# Recognition of a CoA pyrophosphatase by a helical minibinder

The target was a CoA pyrophosphatase from Rhodospirillales. Its site combined strands and loops, in which nonpolar side chains lay among arginines, lysines and histidines.

Target sequence: MIEAELRARLARPVAVAERRDIADSTAQGLAAAVLVPIILDPSPRILLTKRATHLRHHAGQVSFPGGRIDAQDASPEAAALREAWEEIAMPAGAVDLIGRLSNIETGTGFLVTPVIGLLAPGVPLHPAAEEVAEILTLPLSVLLDPEQPKRQRMKLKTGDWRDIWVWPHDDHYIWGATAAILLDLAQRLRDHA

Starting binder, 63 residues with three helices: SDEELAFEILEEVFIYGGWYKLTEEKYEFLKKVVSKHFEVDENDDNQVIIAMGFFYEDERKKQ

Modelled complex:
């Protein structure tokens, strides 16, 4: 998929209701922004991070660079770029912001604004060791695979079931809000109508 | 209660980004608590972390 096609499929105006919901959640300290970095090369890749932990078995979560929108951030875009700099030293000037995905409410009560950015290959990135254990990439072709993501189910002791969406990549499970954001991205990249 | 303490630990981890504060002792405690509520393979850290997420979500809704 070429850059021009990515831009065309991922362009979306921000709805008035979405802007209001972000402002309300920011005032309550429950707004977050993440950067969805797409590394441009002949085989485009999505950049993700794994949270640093002191656990011997590396139980850290896979997520996009990002965090809370604080009062000094001019926008979700500004927050996403600031967090990417803090976490992996991604220079804001290296990122070409092209739009947003839909806001997503997490099970933890955050309203997350995913911000899409294009990145040339070979930009140096350096994990902040106390926040990020590892930088991961997911090939864009995984999002174009109609068999992905997989639905998995977890059984409660009550006998009821909870569903999760999981993007398997090597030994990492990509689930939760990250998986939901990837699904929104995948649907936009697959949708021709 | 164990559930209240687990909720406080998970709030630090999920809300305040305190993964670096999650010691092995706290992780084993959380695993024990979530295993009372979910059928989880305790040897599969991915399942354990997912169960912690669901546990936190469910406890948060009780607030």
């Amino acid at each position: 998929m070429i850059e021009a096609e990515l831009r065309a499929r991922l362009a979306r105006p921000v709805a008035v209701a979405e802007r209001r919901d972000i402002a309300d959640s920011t005032a309550q300290g429950l707004a977050a922004a993440v950067l969805v970095p797409i590394i441009l090369d002949p085989s485009p890749r999505i950049l993700l991070t794994k949270r640093a932990t002191h656990l011997r078995h590396h139980a850290g979560q896979v997520s996009f660079p990002g965090g809370r929108i604080d009062a000094q951030d001019a926008s979700p875009e500004a927050a996403a770029l600031r967090e990417a700099w803090e976490e992996i030293a991604m220079p804001a000037g290296a990122v070409d912001l092209i739009g947003r995905l839909s806001n997503i409410e997490t099970g933890t009560g955050f309203l997350v604004t995913p911000v899409i950015g294009l990145l040339a290959p070979g930009v140096p990135l350096h994990p902040a060791a106390e926040e990020v254990a590892e930088i991961l990439t997911l090939p864009l072709s995984v999002l174009l695979d109609p068999e992905q993501p997989k639905r998995q189910r977890m059984k409660l002791k009550t006998g009821d079931w909870r569903d999760i969406w999981v993007w398997p990549h090597d030994d990492h499970y990509i689930w939760g809000a990250t998986a939901a954001i990837l699904l929104d991205l995948a649907q936009r990249l697959r949708d021709h109508a | 209660s164990d559930e209240e303490l687990a909720f406080e630990i998970l709030e630090e981890v999920f809300i305040y980004g305190g993964w670096y504060k999650l010691t092995e002792e706290k992780y084993e405690f959380l695993k024990k608590v979530v295993s009372k509520h979910f059928e989880v393979d305790e040897n599969d850290d991915n399942q354990v972390i997912i169960a912690m997420g669901f546990f936190y979500e469910d406890e948060r809704k009780k607030q």

All structures, and all judgments of whether a change strengthened, weakened or preserved binding, were computed rather than measured. Each candidate was compared with the template, the best design up to that point, and replaced it only if it ranked higher.

## The target's Met154 strand and Thr108 loop

Engagement of the target by the p.Gln47Lys candidate was predicted to persist essentially unchanged. Gln47, in binder helix 3, had grazed target Met154. Lysine also reached target Gln152 and Tyr173, but all these contacts were marginal, and the starting design remained the template.

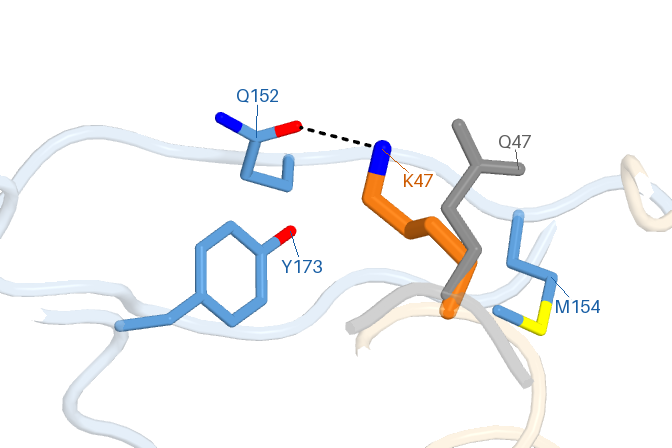
The p.Gln47Lys change, with the old side chain in gray, the new in orange, and target Gln152, Met154 and Tyr173 in blue. Here and below, any dashes link polar atoms that lie close in one sampled model; only those that persist from model to model count as bonds in the text.

With p.Ile15Val/p.His37Tyr, predicted affinity improved, and this candidate became the template. In helix 1, the smaller valine still lay against target Thr108 and Phe110. In helix 2, tyrosine preserved the main-chain hydrogen bond with target Lys157. Elsewhere, binder Val40 met target Met154, and binder Arg60 shifted its hydrogen bond from the backbone of target Thr108 to that of Gly107. The contacts singled out neither change as the cause.

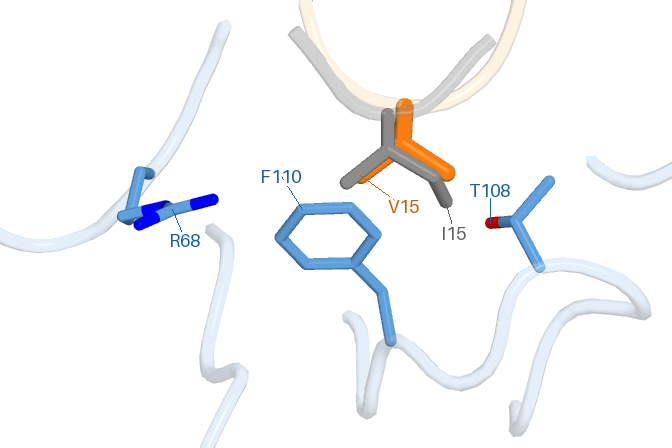
The p.Ile15Val change beside target Arg68, Thr108 and Phe110.

For p.Glu57Lys, the model indicated essentially unaltered binding, and the template stood. This charge reversal in helix 3 kept the contact with target Gly107 but removed a salt bridge to target Arg162. The ion pair seemed dispensable here, or was perhaps offset by binder Arg60 regaining its hydrogen bond to target Thr108.

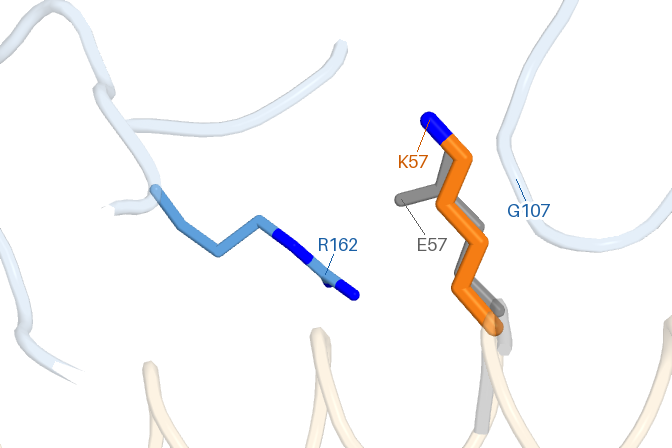
The p.Glu57Lys change with target Gly107 and Arg162.

## The target loop around His54 and Leu55

Computed engagement held about level with p.Tyr20Asp/p.Glu24Asp, which was not adopted. Binder loop residue 20 only brushed target His54, before and after. In helix 2, Glu24 had rested on target Leu55 and hydrogen-bonded to the backbone of target Arg56, whereas the shorter aspartate scarcely reached either. Those contacts apparently contributed little.

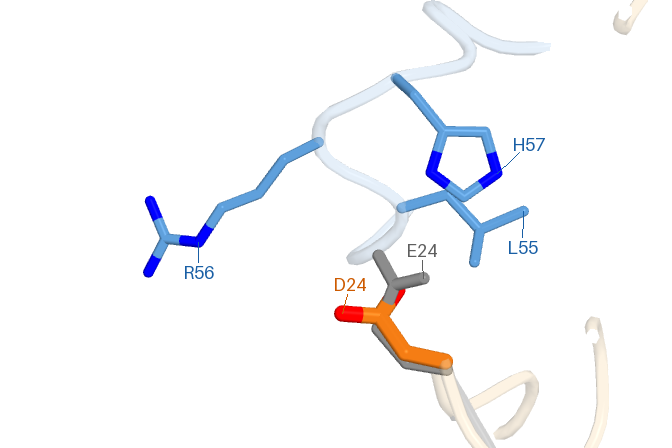
The p.Glu24Asp change near target Leu55, Arg56 and His57.

## Binder helices 1 and 3

Predicted affinity diminished relative to the template with p.Phe14Ile/p.Phe54Tyr. Residue 14, in helix 1, stayed at the fringe of the interface. In helix 3, Phe54 had lain against target Met154, Arg162 and Ile164, and tyrosine lost the methionine contact. A hydroxyl may have been unwelcome on this largely nonpolar surface, although its effect was not isolated.

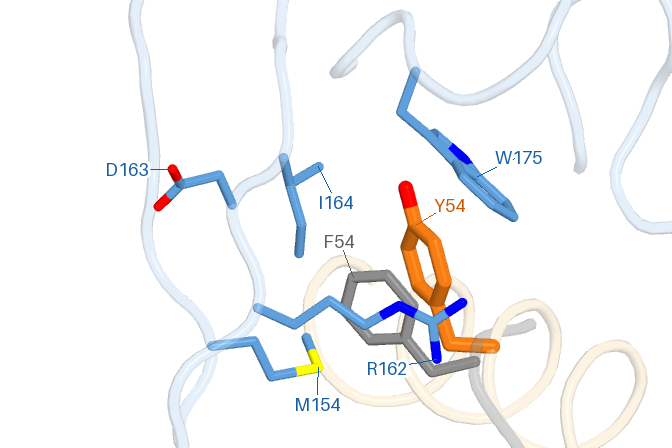
The p.Phe54Tyr change among target Met154, Arg162, Ile164 and Trp175.

The model reported impaired binding for p.Tyr16Pro/p.Asn46Tyr/p.Tyr56Gln. Binder residue 16 exchanged a glancing contact with target Arg68 for packing against Gly67 and Phe110, and binder residue 46 added target Ala59 to its contact with Tyr173. Binder Gln56, however, lost most of the tyrosine's contact with target Thr108. That loss, or strain in helix 1 from a proline lacking a backbone amide hydrogen, may have outweighed the gains.

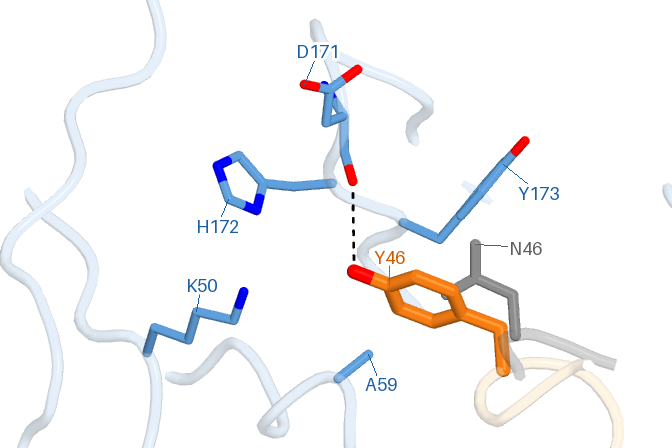
The p.Asn46Tyr change with target Lys50, Ala59, Asp171, His172 and Tyr173.

Predicted engagement intensified with p.Phe54Leu, which was carried forward. Leucine touched the same target residues as phenylalanine, namely Met154, Arg162 and Ile164, while binder Ala51 lost contact with Met154. Since the change came alone and gained no partner, the likely explanation was fit: a smaller, flexible aliphatic group may have suited this surface better than a rigid ring.

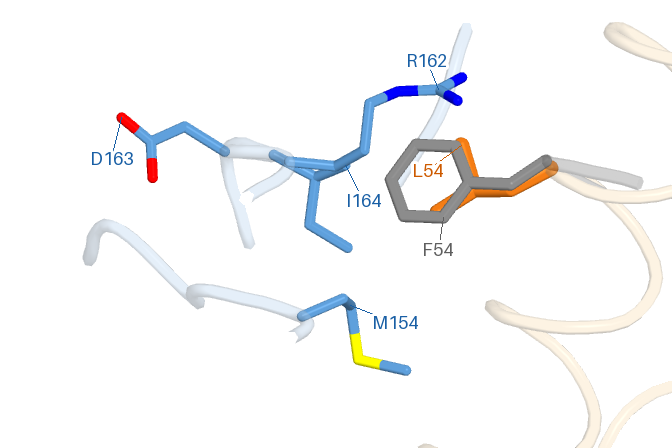
The p.Phe54Leu change against target Met154, Arg162, Asp163 and Ile164.

Modelled affinity rose with p.Val13Leu/p.Gln47Lys/p.Gly53Gln, and all three changes entered the template. Binder residue 13 made no lasting target contact in either form. Lys47, unlike the glutamine, settled against target Met154 and Tyr173. Gly53 had hardly reached target Trp175, whereas glutamine packed against both it and target Thr108. Filling this space with a better helix former was a plausible source of the gain, since Lys47 alone had earlier been neutral, but Gln53 was never tested separately.

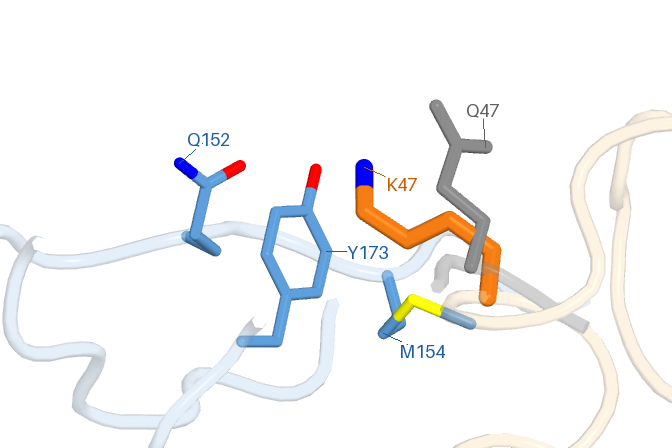
The p.Gln47Lys change beside target Gln152, Met154 and Tyr173.

## Binder helix 1 and the adjoining loop

Modelling of p.Leu5Lys/p.Gly18Lys showed binding much as before, and the template was kept. Neither position, in helix 1 and the following loop respectively, held a steady contact with the target before or after, which probably explained why the added charges were tolerated.

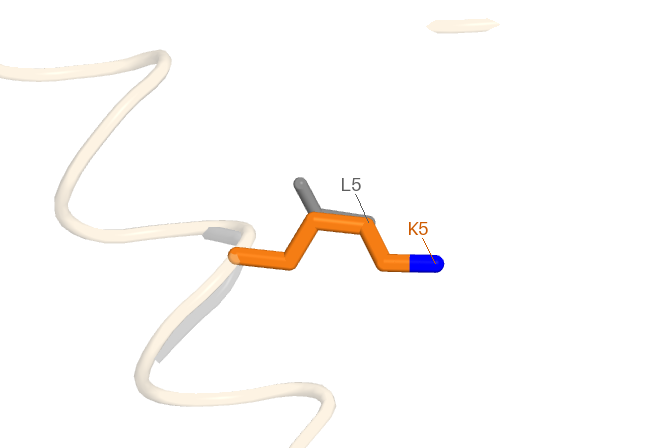
The p.Leu5Lys change, with no target residue near enough to be drawn.

Engagement by the p.Trp19Glu candidate was expected to persist at about the template's level, so tryptophan stayed. This binder loop residue had lain against target Arg51, His58 and Gln61. Glutamate instead formed a salt bridge with Arg51 and, through its backbone, a hydrogen bond to target His54. Polar pairing appeared to compensate for the lost aromatic packing.

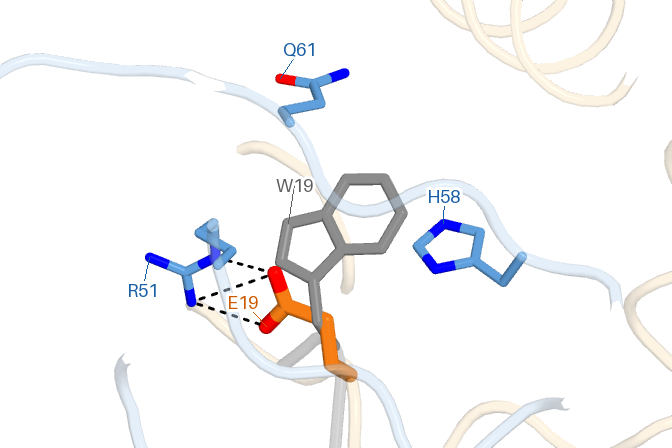
The p.Trp19Glu change with target Arg51, His58 and Gln61.

Predicted affinity was retained with p.Leu10Ala/p.Gly18Lys, which was not carried forward. Neither position engaged the target steadily, whichever side chain it bore. Nearby in helix 1, binder Phe14 lost its packing against target Thr108 at no evident cost.

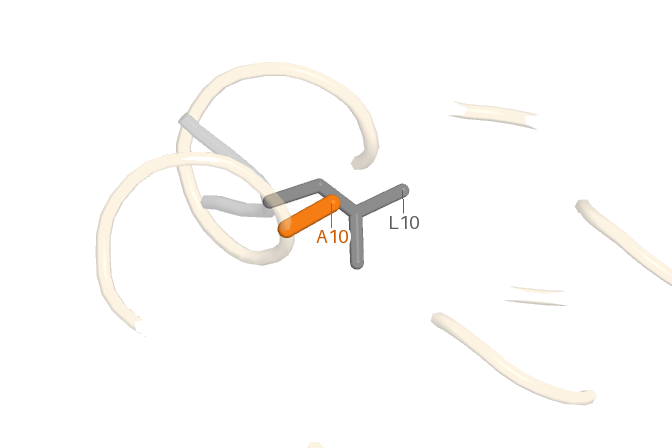
The p.Leu10Ala change, with no target residue within drawing range.

For p.Tyr20Asn/p.Glu57Lys, the model indicated severely impaired binding. Binder Asn20 kept the backbone hydrogen bond to target His54 and added a bond to the backbone of target Glu130. In helix 3, Lys57 still touched target Gly107 but placed its positive charge near target Arg162. Binder Phe14 and Gln53 both lost target Thr108, and binder Ile50 lost target Tyr173. Repulsion may have contributed, but Lys57 had been tolerated earlier, so any such penalty depended on context.

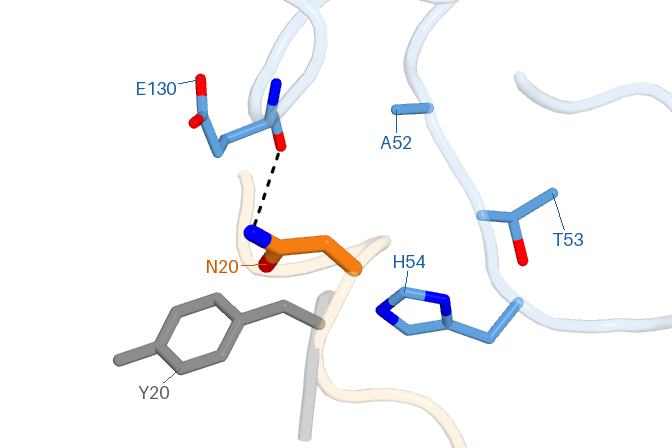
The p.Tyr20Asn change near target Ala52, Thr53, His54 and Glu130.

## The target surface around His58, Tyr173 and Trp175

Computed engagement waned with p.Asp45Leu. Early in binder helix 3, aspartate had rested against target His58 and Ala59, whereas leucine met His57 instead. Binder Phe14 also parted from target Thr108, and binder Trp19 from target Gln61. A short polar side chain seemed to seat better against this loop, and an acidic one may also have stabilized the helix's amino-terminal end.

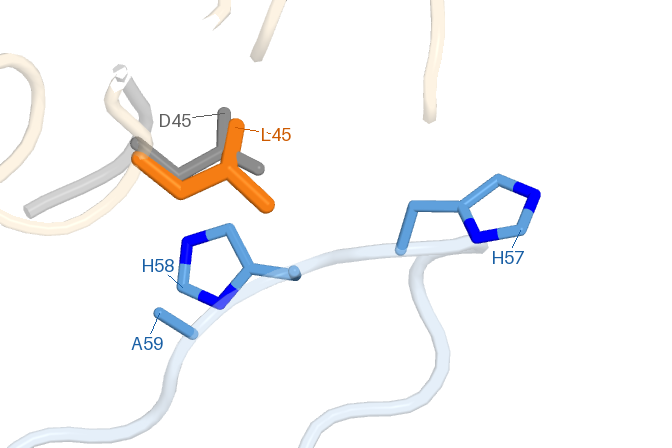
The p.Asp45Leu change beside target His57, His58 and Ala59.

With p.Val15Ile/p.Ile49Met, modelled affinity stayed near that of the template, which was retained. Binder Ile15 added target Leu30 and Thr108 to valine's contact with Phe110. Binder Met49 gave up isoleucine's packing against target His58 and Gln61 and only skimmed Trp175. A gain on one helix may have cancelled a loss on the other.

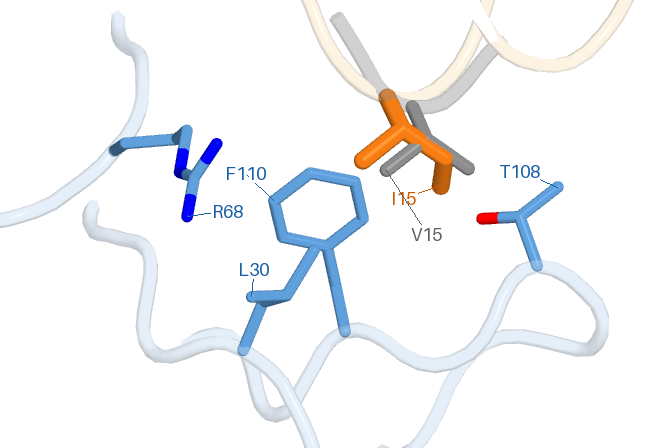
The p.Val15Ile change among target Leu30, Arg68, Thr108 and Phe110.

The model returned improved binding for p.Asn46Asp/p.Ile50Val, and both helix 3 changes were adopted. Aspartate lay against target Tyr173, as asparagine had. Valine released Tyr173 but kept target Met154, Ile164 and Trp175. The smaller branched side chain may have fitted this cluster more easily, or the added negative charge may have suited the start of the helix and a site rich in basic residues. The two effects were not separated.

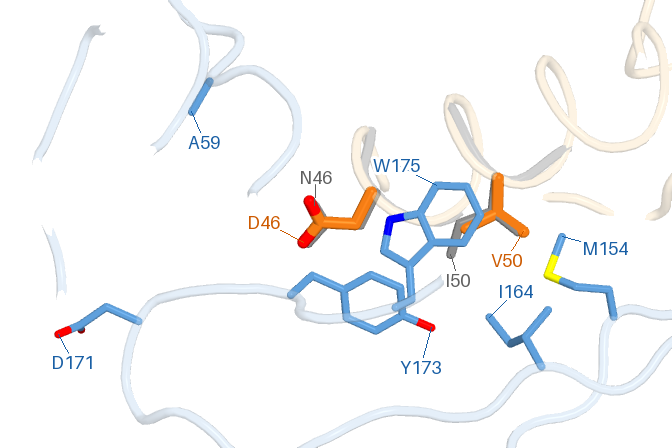
The p.Asn46Asp/p.Ile50Val changes with target Ala59, Met154, Ile164, Asp171, Tyr173 and Trp175.

## The target loops at Gly107, Lys157 and His54

Engagement was predicted to weaken with p.Lys36Tyr/p.Glu57Tyr. Residue 36, in binder helix 2, still only grazed target Lys157, and binder residue 57 remained on target Gly107, so neither ring found a new partner. Target Gln61 lost both its packing with binder Ile49 and its hydrogen bond with binder Gln53. These losses may have mattered, although contacts gained elsewhere left the explanation uncertain.

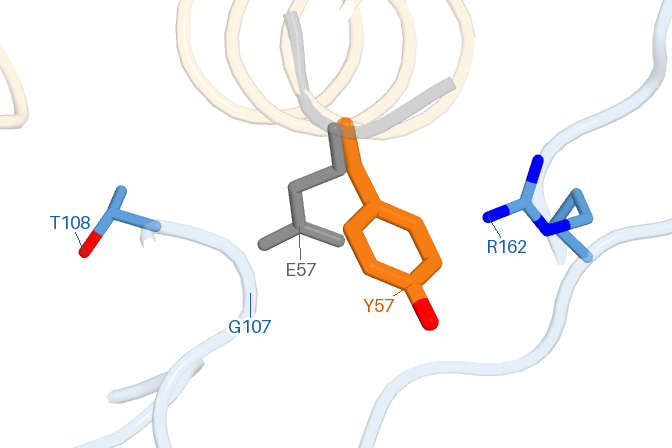
The p.Glu57Tyr change near target Gly107, Thr108 and Arg162.

Predicted affinity fell below the template's with p.Tyr16Phe/p.Leu22Glu. Binder residue 16 remained in faint contact with target Arg68. In the binder loop, Glu22 stayed against target Leu55 and gained a backbone hydrogen bond to target His54. Replacing a leucine pairing with a carboxylate beside a nonpolar group could have carried a desolvation cost, though the lost hydroxyl at position 16 could not be excluded.

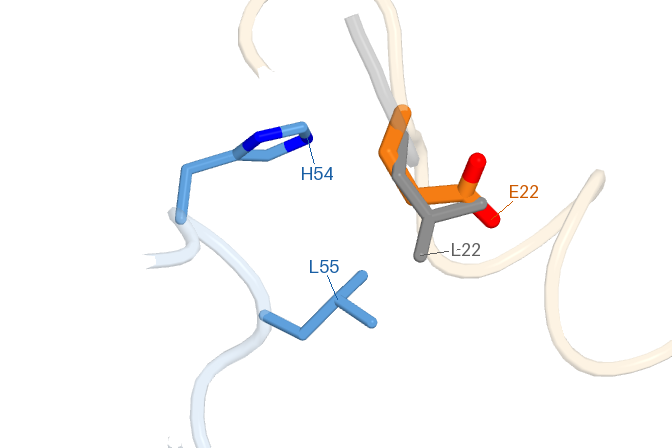
The p.Leu22Glu change beside target His54 and Leu55.

Modelling of p.Tyr20Asn alone gave essentially unaltered binding, and the template stood. The binder loop lost its backbone hydrogen bond to target His54, and asparagine only brushed target Ala52, His54 and Glu130. This suggested that the large loss with p.Tyr20Asn/p.Glu57Lys had come from the lysine in that setting or from the combination, although the templates differed.

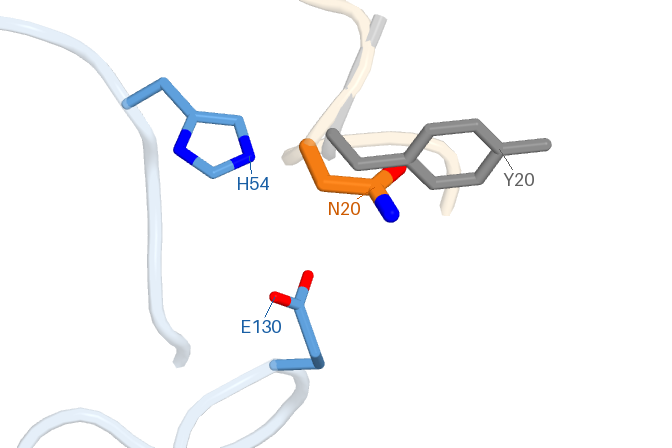
The p.Tyr20Asn change with target His54 and Glu130.

## The interface as a whole

The best design was the template established by p.Asn46Asp/p.Ile50Val, which also carried p.Val13Leu/p.Ile15Val/p.His37Tyr/p.Gln47Lys/p.Gly53Gln/p.Phe54Leu. Its predicted binding was far better than that of the starting design, and its interface was modelled with confidence.

Final sequence: SDEELAFEILEELFVYGGWYKLTEEKYEFLKKVVSKYFEVDENDDDKVIVAMQLFYEDERKKQ

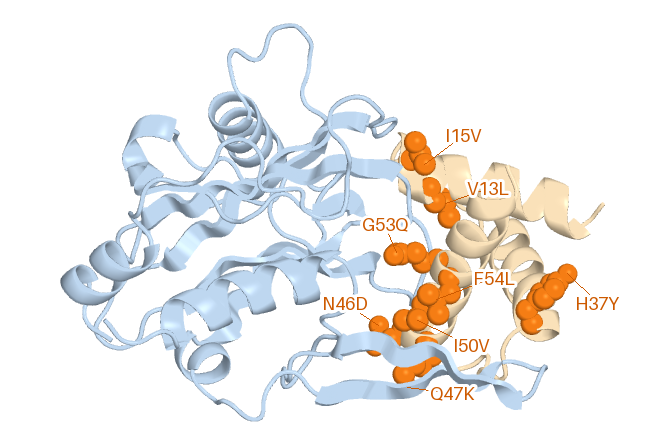
The final complex, with the target in pale blue, the binder in pale orange, and side chains that differ from the start as orange spheres.

The predictions favored an interface centered on binder helix 3. Modest aliphatic side chains covered the target surface around Met154: leucine at position 54, the only gain traced to a single change, and valine at 50, introduced with Asp46. The binder's Lys47 lay along target Met154 and Tyr173, its Gln53 spanned target Gln61, Thr108 and Trp175, and its Asp45 and Ile49 met target His58. Around this center, binder Leu22 rested on target Leu55, Tyr56 on target Thr108, and Asp58 paired with target Arg162. Binder residues 37 and 39 made main-chain hydrogen bonds to target Lys157 and Lys155.

The predictions tolerated polar replacements at binder positions 19, 20 and 24, apart from the pairing of Asn20 with Lys57, which was strongly disfavored. They also argued against leucine at 45. With less certainty, because each came with other changes, they counselled against proline in helix 1, an acid at 22, tyrosine at 54 or 57, and loss of the aromatic ring at 56.